Engineer: The target is the tRNA threonylcarbamoyladenosine biosynthesis protein TsaE, from Pseudomonadota: MFKLKLKNESRTLLLGSAVGSIIKNHDFKNFEIHLNGNLGAGKTTLVRGVLQSLNWTDVVTSPSYTLCEEYEIDRKLLLHVDLYRINSLEDVEVLNLDRKTDMQKVIFIEWPENLQTDRDVDVIINLDHDHMARHASIKCKDIEIESSIKAYYETN

The starting minibinder is: GEAEVEAYIERLARANLEQLRAVNRRVEENPTPEDKAYQRALFQQLAQVYAVAERPDRSESELDGLLASFLAGVSERDRRRFLAALARQ

Analyst: Nothing here is measured; all structures and effects on binding are a model's predictions.

Engineer: Does Gln39Arg, in the binder's second helix, favour binding or disfavour it?

Analyst: It is predicted to favour it greatly, and becomes the running best. The starting design has no reliable placement on the target. Arg39 forms a salt bridge with target Glu70 and a hydrogen bond to the backbone of target Leu95. These plausibly anchor the helix, despite the like charge of target Arg99 nearby.

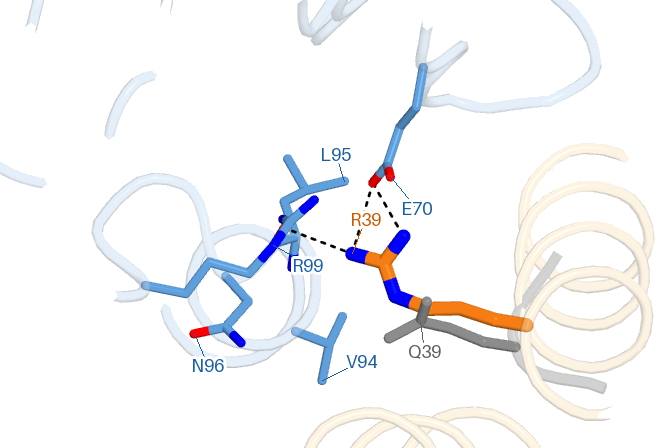
Gln39Arg, with the old side chain gray, the new one orange, and target residues including Glu70, Leu95 and Arg99 blue. Throughout, dashed lines are the polar contacts of just the one model drawn; the text follows the consensus of the predictions, so the two can differ.

Engineer: What is your verdict on Lys36Asn, in the same helix: a help, a hindrance, or neither?

Analyst: Neither, by prediction, so Lys36 stays. Its salt bridge with target Glu72 goes, and asparagine finds no lasting partner, which suggests that this charge pair is dispensable.

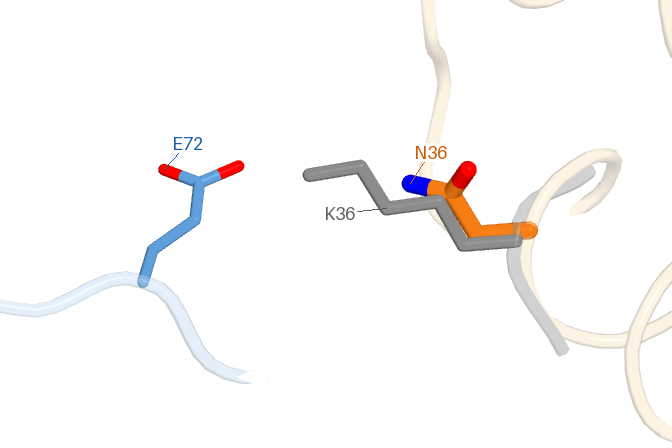
Lys36Asn beside target Glu72.

Engineer: If we introduce Glu28Asp in the first helix and Pro56Lys in a loop, should the binder improve?

Analyst: No, expect no meaningful difference; neither is kept. Glu28 rests against target Arg99, whereas the shorter aspartate hydrogen-bonds to target Asn96. Binder Arg39 loses its backbone hydrogen bond, so gains and losses may cancel. Position 56 makes no stable contact either way.

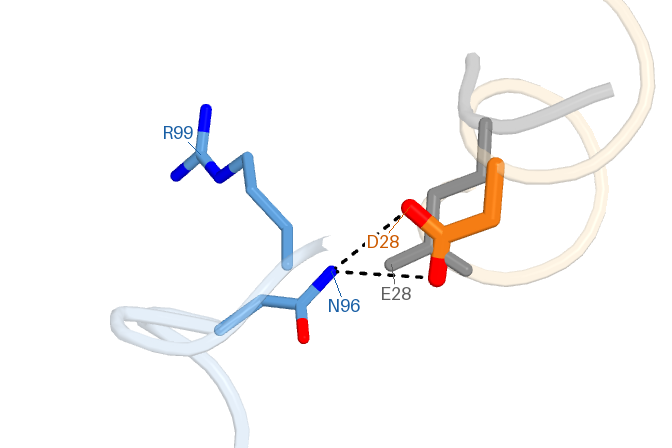
Glu28Asp with target Asn96 and Arg99.

Engineer: Say whether Leu20Tyr, in the first helix, together with Arg39Trp hurts or helps.

Analyst: The pair hurts predicted binding badly and is dropped. The binder no longer docks convincingly. Tryptophan cannot replace the salt bridge to target Glu70, and tyrosine may be too bulky where Leu20 meets target Val94. Either change could be responsible.

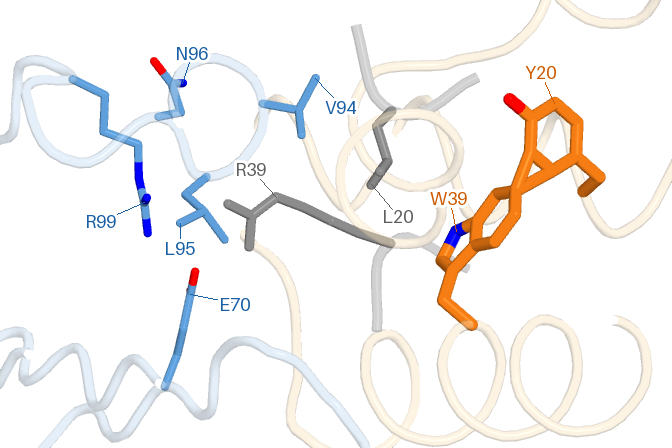
Arg39Trp and Leu20Tyr laid onto the earlier pose, with target Glu70, Val94, Leu95 and Arg99.

Engineer: Does Tyr8Leu, in the first helix, favour binding or disfavour it?

Analyst: It favours binding in the model and joins the running best. Neither side chain steadily touches the target, so the contacts do not explain the gain.

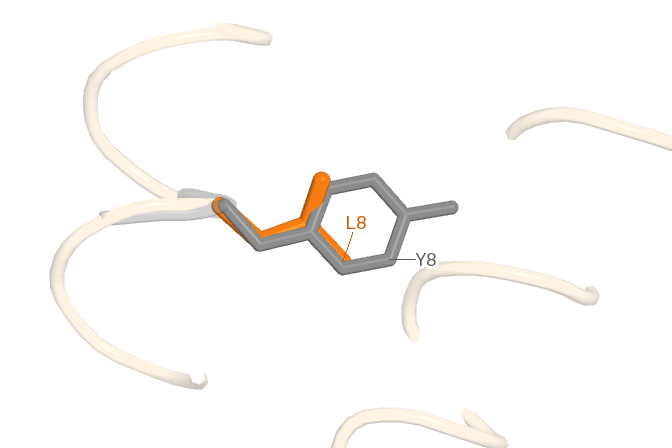
Tyr8Leu, with no target residue close enough to draw.

Engineer: Are Leu17Tyr in the first helix and Tyr50Leu in the second a help, a hindrance, or neither?

Analyst: A predicted help, and both are carried forward. Tyr17 keeps the leucine's packing against target Glu90 and Val94 and adds a hydrogen bond to target Asp91. Leu50 still lies against target Arg85 and Asp91 but gives up the tyrosine's bond to that aspartate, so the donor role passes between helices. Binder Arg21 also gains packing against target Glu90, while binder Phe43 loses touch with target Leu67 and Val94. This step alone cannot divide the credit.

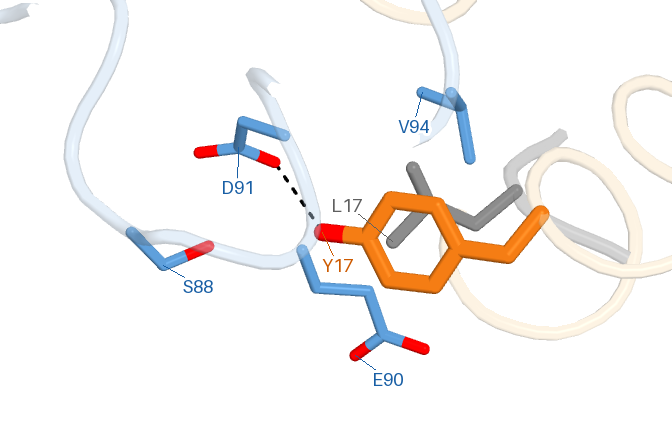
Leu17Tyr with target Ser88, Glu90, Asp91 and Val94.

Engineer: With Phe43Trp and Leu50Lys, both in the second helix, should we expect improvement?

Analyst: No, expect a steep decline; the running best stands. Trp43 keeps the packing against target Cys68 and Leu95 and adds a hydrogen bond to the backbone of target Val94. Lys50 trades leucine's packing for a hydrogen bond to target Asn87 and a salt bridge with target Asp91. Perhaps these polar contacts fail to repay the cost of fitting a larger ring or stripping water from a charge.

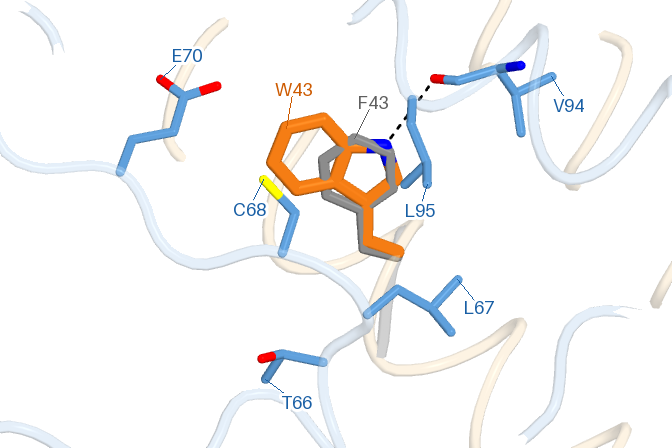
Phe43Trp with target residues including Cys68, Val94 and Leu95.

Engineer: Say whether Glu28Gln with Arg39Ser hurts or helps.

Analyst: It hurts severely in the prediction, and neither is kept. No dependable pose remains. Serine is short and uncharged, so losing the bridge to target Glu70 is a likely cause, though removing the binder's negative charge beside target Arg99 may contribute.

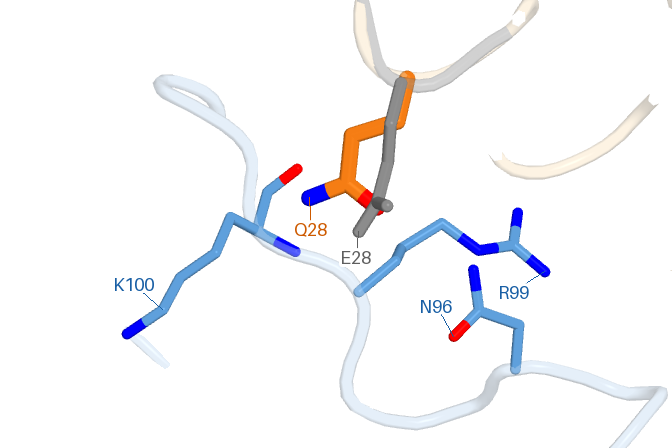
Glu28Gln laid onto the earlier pose, with target Asn96, Arg99 and Lys100.

Engineer: Do Ala13Lys in the first helix and Glu34Asp in the second favour binding or disfavour it?

Analyst: They favour it, as modelled, and both enter the running best. Ala13 has no steady contact, Lys13 only grazes target Asp91, and position 34 has no regular partner before or after. Extra positive charge near an acidic patch might help, but such thin contacts do not settle the cause.

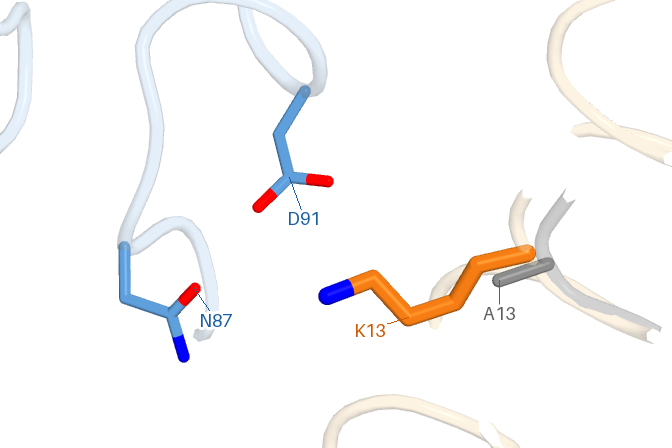
Ala13Lys with target Asn87 and Asp91.

Engineer: Your verdict on Arg40Glu, in the second helix: help, hindrance, or neither?

Analyst: A major predicted hindrance, so Arg40 stays. The arginine lies against target Thr66 and forms a salt bridge with target Glu69. With glutamate the binder has no clear docking position, probably because attraction turns into repulsion.

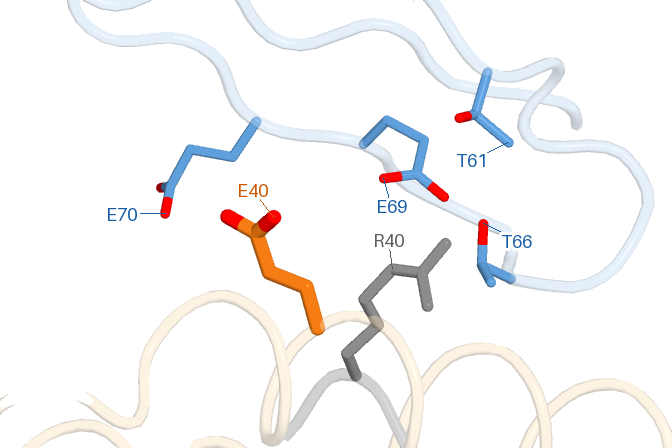
Arg40Glu laid onto the earlier pose, with target Thr61, Thr66, Glu69 and Glu70.

Engineer: If we introduce Leu20Phe and Arg21Asp in the first helix, should the binder improve?

Analyst: No, expect a large decline; both are discarded. Arg21 forms salt bridges with target Glu90 and Glu93, and Leu20 sits against target Val94, but the variant cannot be placed reliably. Aspartate probably repels those glutamates, although crowding by phenylalanine could matter too.

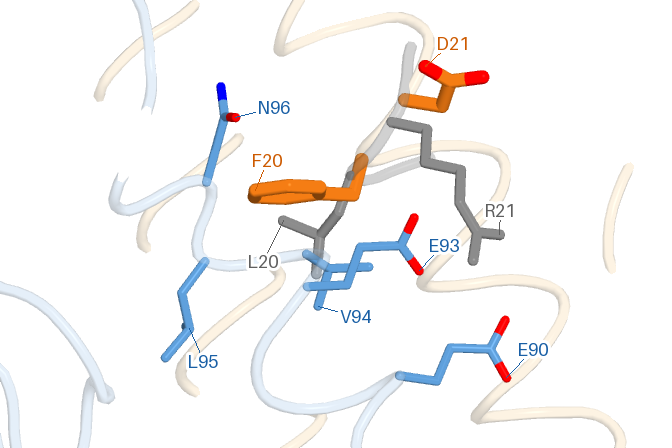
Arg21Asp and Leu20Phe laid onto the earlier pose, with target residues including Glu90, Glu93 and Val94.

Engineer: Say whether Leu50Tyr, which restores the starting residue, hurts or helps.

Analyst: It hurts predicted binding greatly, so Leu50 stays. Tyrosine keeps the packing against target Arg85 and Asp91 and regains its hydrogen bond to the latter. Binder Tyr17, Arg39 and Phe43 even gain contacts, so the contacts do not explain the loss. One possibility is that the ring fits poorly now that binder Tyr17 and Lys13 also approach that aspartate.

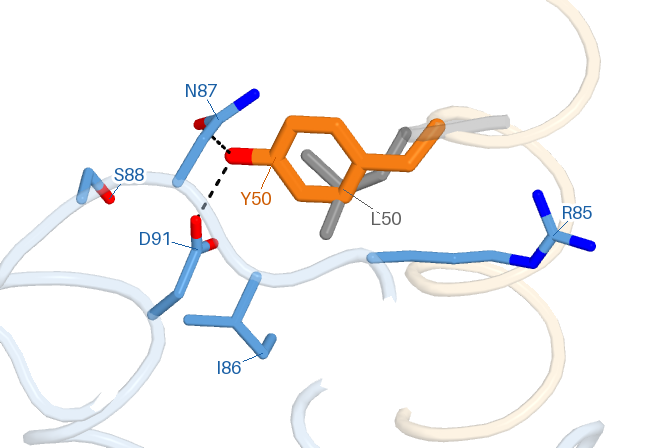
Leu50Tyr with target residues including Arg85, Asn87 and Asp91.

Engineer: Does Arg39Gln with Leu46His, also in the second helix, favour binding or disfavour it?

Analyst: Neither, it seems from the prediction, and the running best is unchanged. Gln39 only brushes target Glu70, but binder Lys36 picks up a salt bridge to it. His46 keeps leucine's contact with target Leu67 and adds a hydrogen bond to target Asp91, while binder Glu28 settles against target Arg99. These gains may offset the missing arginine.

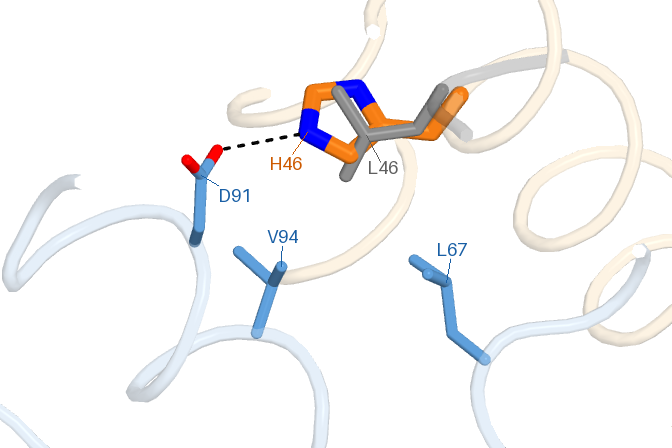
Leu46His with target Leu67, Asp91 and Val94.

Engineer: Is Glu60Leu, in the third helix, a help, a hindrance, or neither?

Analyst: Neither, really, in the model, and it is not kept. Neither residue holds a contact with the target, which fits the lack of effect.

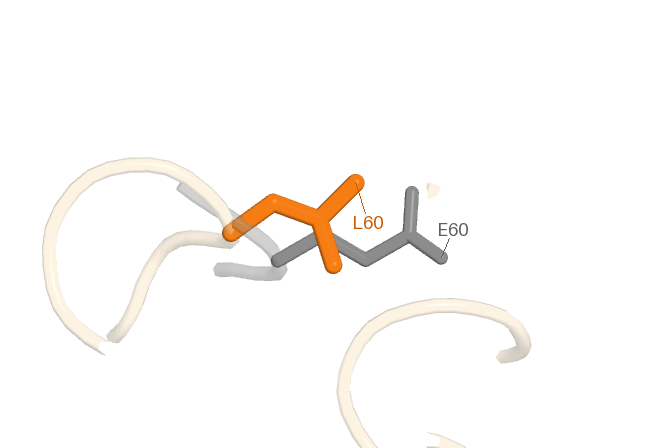
Glu60Leu, with no target residue close enough to draw.

Engineer: Should we expect Arg39Asn alone to improve the binder?

Analyst: No, expect a sharp decline; Arg39 remains. The variant has no trustworthy pose. Neutral asparagine cannot form the salt bridge with target Glu70, and unlike the glutamine paired with Leu46His, it comes with no second change that might compensate.

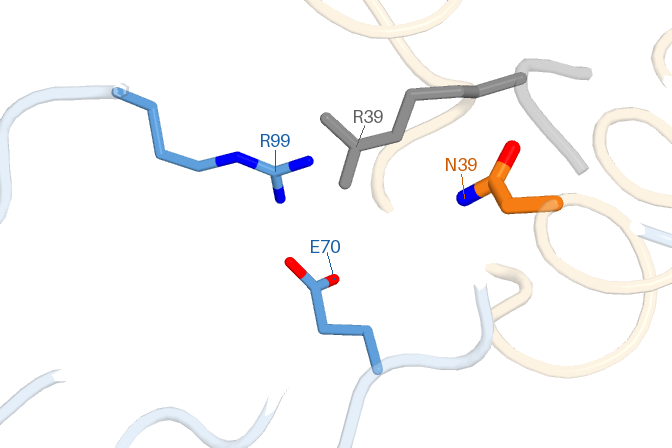
Arg39Asn laid onto the earlier pose, with target Glu70 and Arg99.

Engineer: Say whether Tyr17Phe hurts or helps.

Analyst: It is predicted to hurt greatly, so Tyr17 stays. Only the hydroxyl is removed, yet the docking becomes uncertain. Phenylalanine could in principle still cover target Glu90 and Val94, which points to the hydrogen bond with target Asp91 as the important loss.

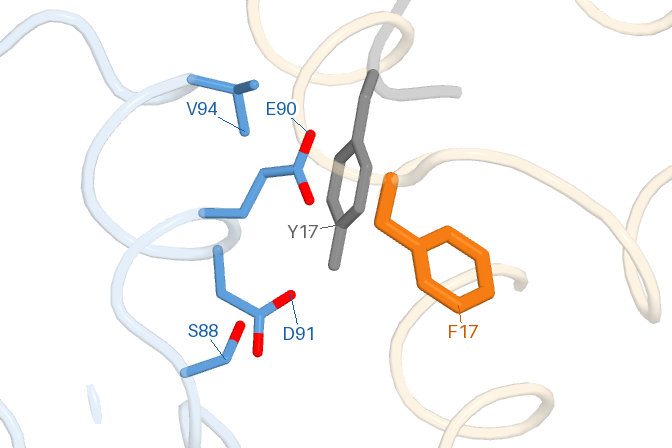
Tyr17Phe laid onto the earlier pose, with target Ser88, Glu90, Asp91 and Val94.

Engineer: Does Ala51Tyr, in the second helix, favour binding or disfavour it?

Analyst: Neither, the model suggests, and Ala51 stays. Both residues rest against target Arg85, so the larger ring appears to add little.

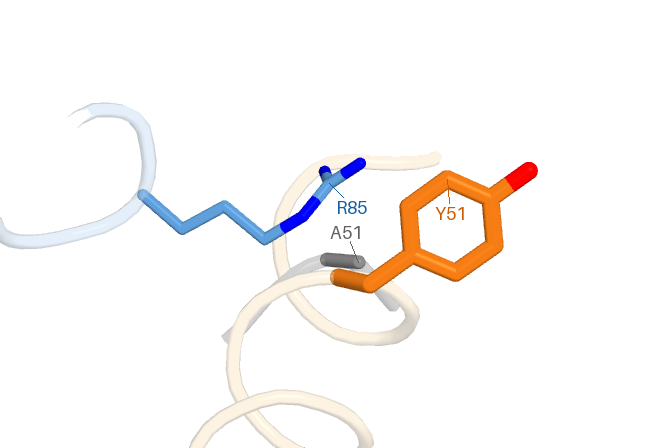
Ala51Tyr beside target Arg85.

Engineer: Which design is best overall?

Analyst: The one carrying Tyr8Leu, Ala13Lys, Leu17Tyr, Glu34Asp, Gln39Arg and Tyr50Leu. It is predicted to be far better than the start, with a confidently modelled interface: GEAEVEALIERLKRANYEQLRAVNRRVEENPTPDDKAYRRALFQQLAQVLAVAERPDRSESELDGLLASFLAGVSERDRRRFLAALARQ

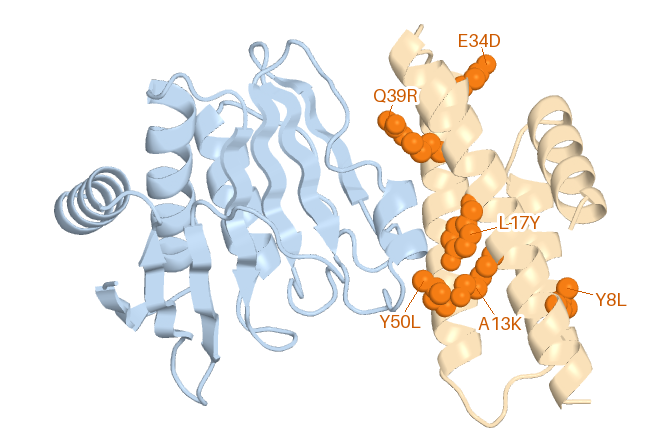
The final complex, with the target pale blue, the binder pale orange, and side chains that differ from the start as orange spheres.

Engineer: What does this target want from a binder?

Analyst: The predictions favour long, positive side chains facing its glutamates: binder Arg39 at target Glu70, Arg40 at target Glu69 and, less certainly, Arg21 at target Glu90 and Glu93. They also favour tyrosine at binder position 17, donating a hydrogen bond to target Asp91, alongside leucine at position 50. Binder Leu20, Phe43 and Leu46 supply nonpolar packing against target Val94, Leu95, Cys68 and Leu67, though none is changed alone.

The predictions argue against an acid at binder position 40, losing the hydroxyl at 17, restoring tyrosine at 50, or removing the charge at 39 without compensation. An acid at 21, lysine at 50 and bulkier residues at 20 or 43 are suspect, but appear only in paired changes. Extra hydrogen bonds alone do not guarantee better predicted binding.